# Substitutions in a minibinder against a Sclerotinia sclerotiorum protein

The target is the MalT-like TPR region domain-containing protein of Sclerotinia sclerotiorum.

Target sequence: MYTIPELSELSESPESPELPQLSEITHEYNSAHHQTNPTFAEQGHPKDAPEISKRAFKQYVNLQLIKSCALLEISELDQALGHVEEALFIAEDKNLFYEISKCHLYRGLCFIEMKRWREAKIALVRGVNVRGWGGRVEELMREVQMRIDEDKRGRNQEA

Starting binder sequence: MPSPKKRSLERRLPELLAALFYYEDLYEENADEDDEDAEEYDSIIERIFREIVRVLLELAALA

Here is the predicted structure of the unmutated complex.
Amino acid sequence: MYTIPELSELSESPESPELPQLSEITHEYNSAHHQTNPTFAEQGHPKDAPEISKRAFKQYVNLQLIKSCALLEISELDQALGHVEEALFIAEDKNLFYEISKCHLYRGLCFIEMKRWREAKIALVRGVNVRGWGGRVEELMREVQMRIDEDKRGRNQEA
Amino acid sequence: MPSPKKRSLERRLPELLAALFYYEDLYEENADEDDEDAEEYDSIIERIFREIVRVLLELAALA
């Protein structure tokens, strides 16, 4: 369940009523715009169910990435990585190819903040095809490579 | 009683999520054929995404 309670871990109060509401807001949006709600979709027609589920899973993935970014901003790095990896698992399981690339970019951002430079590089390479982010991804990869090279020089100087 | 700032952020959050989903639907509709439109939608989506994160963090700070 991709509810706001996970974002409540970003605050001192897990019961903040204003934060737990991302899934409810998403549900309300879908209902107000006459969009099929996956939980309330009529499931008598298997041909229609995959498209409805796919849209719902895309929304879920994006909510997980939002939670990850918020956690990253307050330095809850392990939890931030956990949310992006959950998003990636769902995106891969449901063949959401655009979302897979987005998840890899945000996974790379997590690894950068964790100073796991080689893992960040691998993740950014996997996300390089996200349009609109191309120049940003290349800048991040150059920074990550610089940090890898600095670590190598530091080890050589100590030896 | 929530402050006026808190109520304003709380109203803004559903508007931002609606915008996010709208542009994600547009991106999905155009992803195969028009790289310029897809790149523009991606940029818009990224900006909305970051604003949602900012609003959530401001709400958490006001809790």

All structures are predicted, and every binding outcome is inferred from them without measurement.

## Methionine in place of Phe49

Methionine in place of Phe49 is expected to enhance affinity, and this variant becomes the parent sequence. From the binder's second helix, phenylalanine packs against target Leu65, Ile66, Cys69 and Tyr106, whereas methionine keeps only Leu65 and Ile66. A flexible chain may fit this largely hydrophobic patch better than a rigid ring.

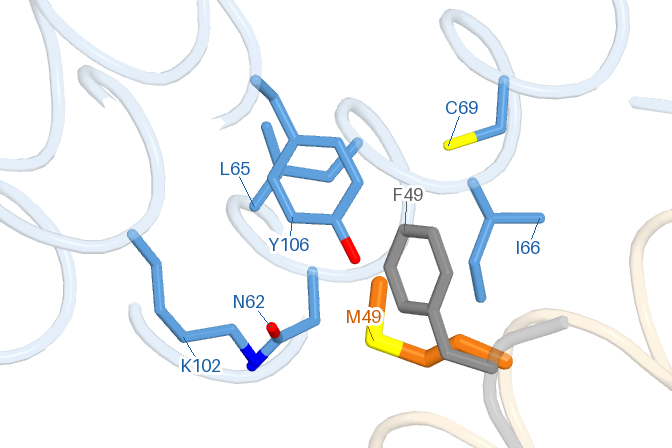
Methionine (orange) in place of Phe49 (gray), with target residues (blue) including Leu65, Ile66, Cys69 and Tyr106. The close-ups each come from a single predicted structure, whose polar contacts are dashed; the text follows the consensus of the predictions, so the two can differ.

## Glutamine in place of Leu13

With glutamine in place of Leu13, the variant ranks far worse than the parent sequence. Leucine, in the first helix, rests on target Leu22 and Ile25; polar glutamine finds no lasting partner. The binder shifts and its Pro14 and Leu17 leave Ile25, suggesting that a hydrophobic cluster has loosened.

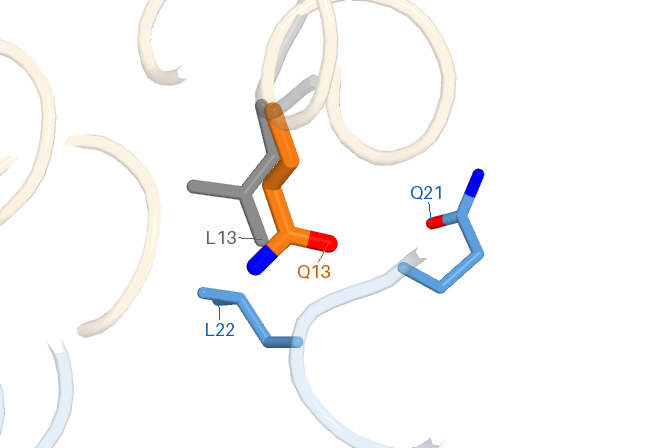
Glutamine in place of Leu13 near target Gln21 and Leu22, with the old binder superimposed on the new pose.

## Valine in place of Leu56

Valine in place of Leu56 scores below the parent sequence. This second-helix leucine contacts target Pro17 and Leu22, but valine only grazes Leu22, probably because it is too short. Binder Leu17 also loses Leu22 as the pose moves.

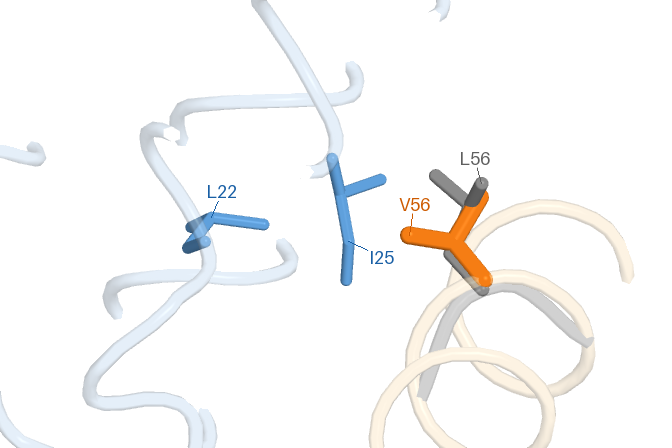
Valine in place of Leu56 near target Leu22 and Ile25, with the old binder superimposed on the new pose.

## Aspartate in place of Glu24 and methionine in place of Ala31

Together, aspartate in place of Glu24 and methionine in place of Ala31 are expected to enhance affinity greatly, and both enter the parent sequence. In the first helix, Asp24 keeps glutamate's hydrogen bond to target Asn62, adds packing and a hydrogen bond with Tyr98, and forms a salt bridge with Lys102, despite lying near the negative Glu99. In the loop, Met31 reaches target Tyr98 and Arg131, where alanine had no stable contact.

The repositioned binder gains a backbone hydrogen bond between its Glu28 and target Arg131 and a salt bridge from its Asp42 to Arg136, while its Leu13 and Leu17 leave Leu22. Neither substitution can be credited alone.

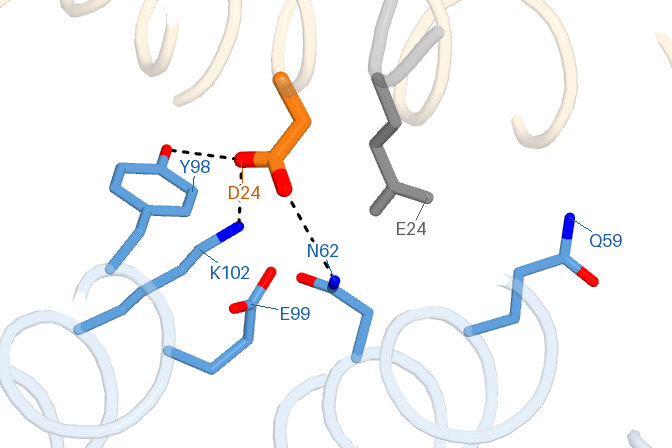
Aspartate in place of Glu24, with target Asn62, Tyr98, Glu99 and Lys102.

## Glutamine in place of Glu28

A large reduction in affinity is expected for glutamine in place of Glu28. This first-helix glutamate forms salt bridges with target Lys58 and Arg131. Glutamine hydrogen-bonds to Lys58 and still lies against Tyr98, but loses Arg131, as does binder Asp32. The charge appears to matter more than relief from repulsion by target Glu99.

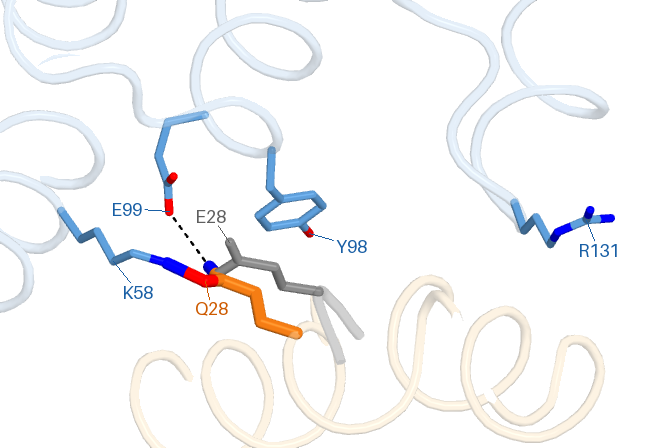
Glutamine in place of Glu28, with target Lys58, Tyr98, Glu99 and Arg131.

## Glycine in place of Met1 and phenylalanine in place of Met49

Glycine in place of Met1, combined with phenylalanine in place of Met49, ranks far worse. Neither N-terminal residue engages the target. Methionine 49 now contacts target Ile66 and Tyr106, and the ring adds Leu65 and Cys69. However, the binder moves, losing its Asp32 and Asp42 salt bridges to target Arg131 and Arg136, respectively, which may outweigh the added packing.

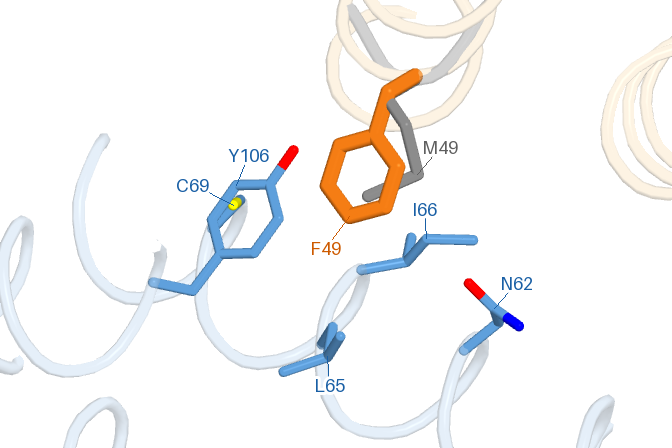
Phenylalanine in place of Met49 near target Leu65, Ile66, Cys69 and Tyr106, with the old binder superimposed on the new pose.

## Alanine in place of Asp42

Alanine in place of Asp42 is expected to reduce affinity. This second-helix position trades its salt bridge with target Arg136 for packing against Gly132 and Trp133, and binder Met31 loses target Arg131. The small nonpolar contact seems a poor replacement for the charge pair.

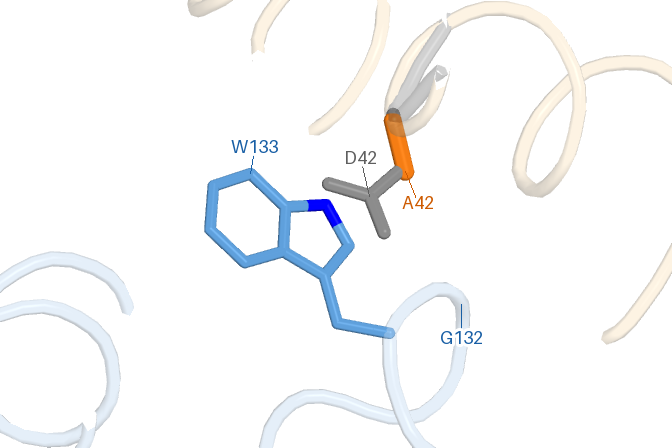
Alanine in place of Asp42 near target Gly132 and Trp133, with the old binder superimposed on the new pose.

## Glutamine in place of Glu10 and glutamate in place of Asp25

The variant with glutamine in place of Glu10 and glutamate in place of Asp25, both in the first helix, ranks worse. Position 10 has no persistent contact in either form. Asp25 only brushes target Lys58, while the longer glutamate forms a salt bridge with Arg55. Binder Phe21 loses target Asn62, but the contacts do not clearly explain the decline.

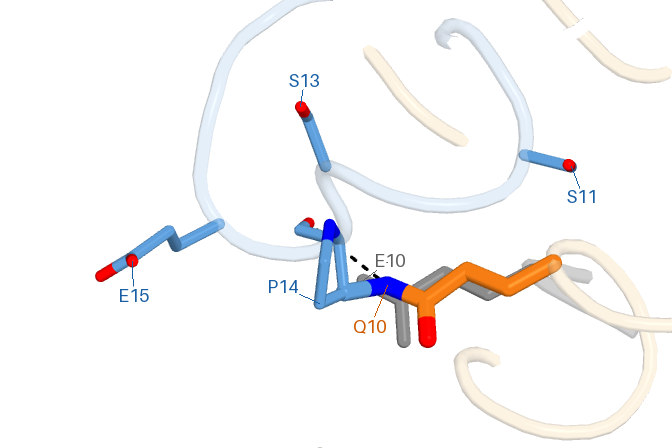
Glutamine in place of Glu10, with target Ser11, Ser13, Pro14 and Glu15.

## Phenylalanine in place of Met49

On its own, phenylalanine in place of Met49 scores far below the parent sequence. The ring again adds target Leu65 and Cys69, while the backbone hydrogen bond between binder Glu28 and target Arg131 disappears. Its bulk may push the binder out of register, and this substitution could account for the earlier loss alongside Gly1.

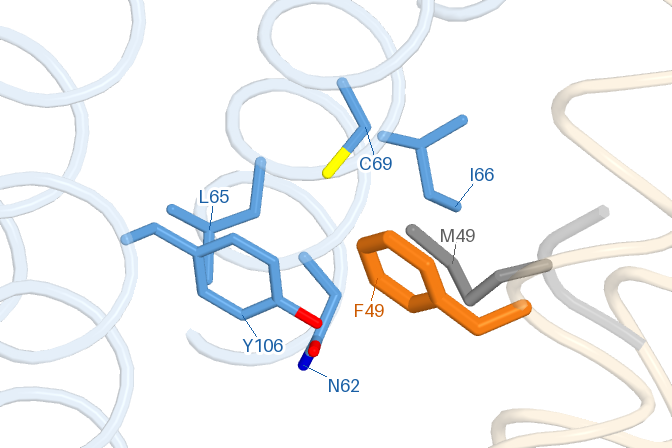
Phenylalanine in place of Met49, with target Leu65, Ile66, Cys69 and Tyr106.

## Glutamine in place of Glu10

Glutamine in place of Glu10 alone leaves predicted affinity essentially unchanged and is not retained. Neither side chain holds a target contact. This points to Glu25 as the likely liability in the earlier pair, despite its salt bridge.

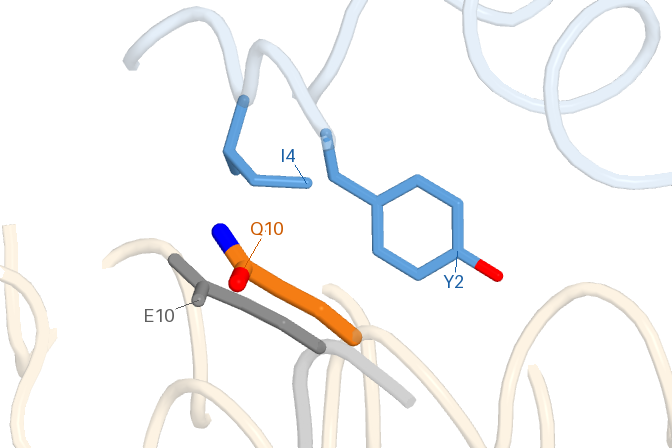
Glutamine in place of Glu10, with target Tyr2 and Ile4.

## Aspartate in place of Glu39

Aspartate in place of Glu39 ranks level with the parent sequence, which is kept. In the second helix, glutamate lies against target Gly134 and hydrogen-bonds to the Gly135 backbone. The shorter aspartate scarcely reaches either, so these contacts appear dispensable.

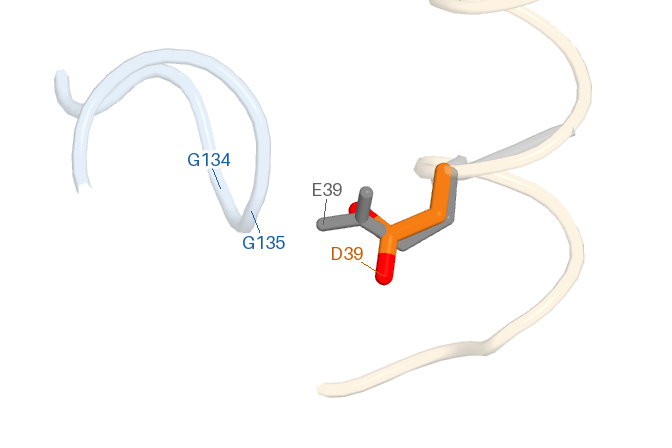
Aspartate in place of Glu39 near target Gly134 and Gly135, with the old binder superimposed on the new pose.

## Alanine in place of Asp42 and phenylalanine in place of Met49

Combining alanine in place of Asp42 with phenylalanine in place of Met49 is expected to reduce affinity sharply. Alanine exchanges target Arg136 for Trp133, and the ring makes its usual broader contact. Binder Tyr27 gains target Arg131, but Met31 and Asp32 lose it. Each substitution is unfavorable alone, and neither rescues the other.

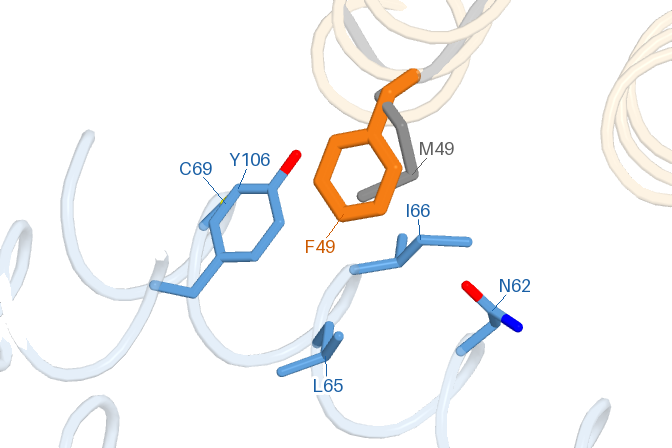
Phenylalanine in place of Met49 near target Leu65, Ile66, Cys69 and Tyr106, with the old binder superimposed on the new pose.

## Aspartate in place of Glu39 and alanine in place of Leu57

Aspartate in place of Glu39 with alanine in place of Leu57 ranks far worse. The complex cannot be modelled reliably, so new contacts are unknown. Since Asp39 alone is neutral, the probable cause is truncation of Leu57, which packs the end of the second helix against target Glu73 and Ile74.

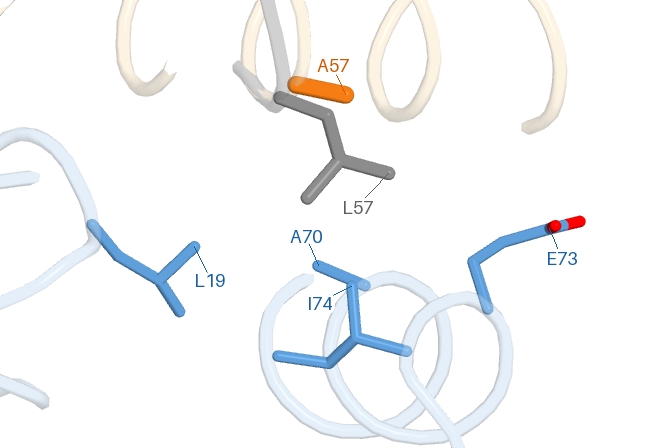
Alanine in place of Leu57 near target Ala70, Glu73 and Ile74, with the variant superimposed on the earlier design's pose.

## Threonine in place of Ser3

Threonine in place of Ser3 scores about the same as the parent sequence and is not adopted. Both residues, in the N-terminal loop, lack lasting target contacts.

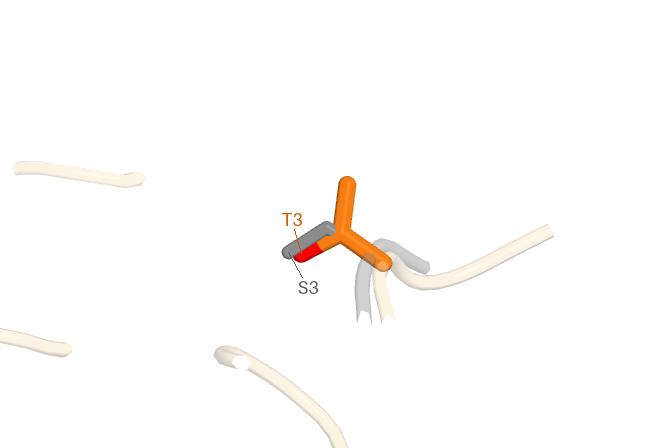
Threonine in place of Ser3, with the old binder superimposed on the new pose and no target residue close enough to draw.

## Threonine in place of Leu17 and arginine in place of Asp24

With threonine in place of Leu17 and arginine in place of Asp24, the variant scores far below the parent sequence. No dependable binding orientation emerges. Threonine offers less hydrophobic surface for target Ile25, and arginine would put a long, positive side chain where aspartate pairs with Lys102. Either or both could be responsible.

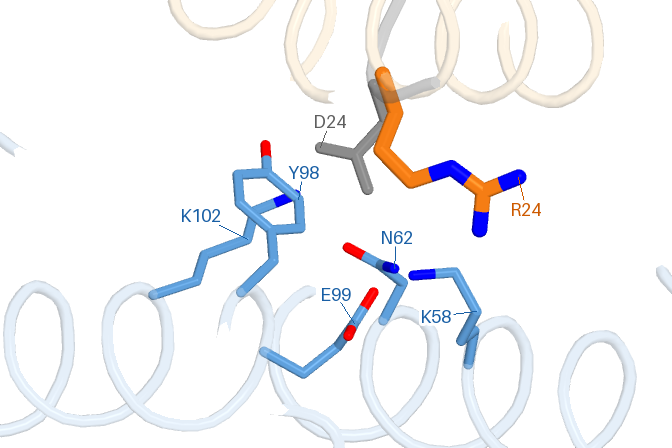
Arginine in place of Asp24 near target Asn62, Tyr98, Glu99 and Lys102, with the variant superimposed on the earlier design's pose.

## Aspartate in place of Glu46 and phenylalanine in place of Met49

Aspartate in place of Glu46 together with phenylalanine in place of Met49 ranks far worse. In the second helix, Asp46 keeps the salt bridge to target Arg136 but loses glutamate's packing against it. The ring again adds target Leu65 and Cys69, while binder Asp24 and Glu28 leave Tyr98. Phe49 alone causes a large drop, so the effect of Asp46 remains unresolved.

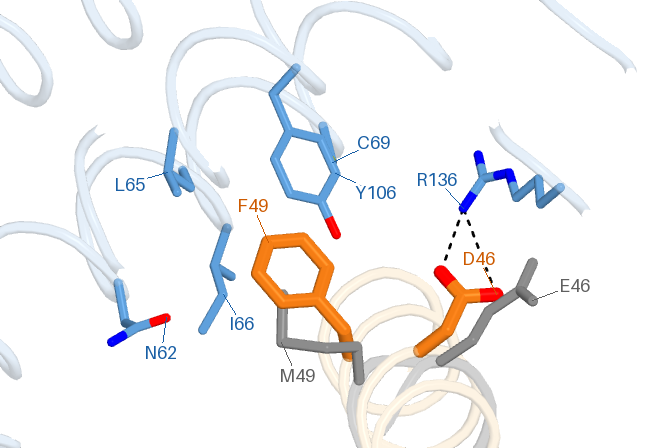
Phenylalanine in place of Met49 and aspartate in place of Glu46, with target Leu65, Ile66, Cys69, Tyr106 and Arg136.

## The final design and the target's preferences

The best design carries Asp24, Met31 and Met49. It ranks far better than the starting sequence, and its interface is predicted with confidence.

Final binder sequence: MPSPKKRSLERRLPELLAALFYYDDLYEENMDEDDEDAEEYDSIIERIMREIVRVLLELAALA

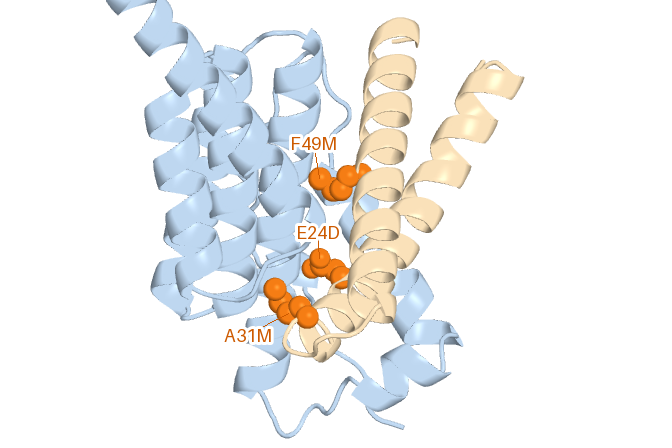
The whole final complex, with the target pale blue, the binder pale orange and the substituted side chains as orange spheres.

The predictions favor acidic binder residues facing the target's basic ones: Glu28 between Lys58 and Arg131, Asp42 at Arg136, and Asp24 at Lys102, the last supported jointly with Met31 against Tyr98 and Arg131. Binder Asp32 and Glu46 add salt bridges whose individual value is untested.

On the target's hydrophobic surfaces, the predictions favor flexible methionine at binder position 49 against Ile66 and Tyr106, and probably a full-length leucine at 57 against Ile74. Binder Leu17, Phe21, Ile52 and Val53 provide further packing. The leucines at 13 and 56 also outperform their replacements, although both were tested before the binder moved away from target Leu22.

Binder positions 3, 10 and 39 tolerate the conservative substitutions tried. The predictions argue against phenylalanine at 49, neutralizing 28 or 42, shortening 56, making 13 polar and, less directly, lengthening 25 or truncating 57. An added local contact is a poor guide when the rest of the binder shifts and loses others.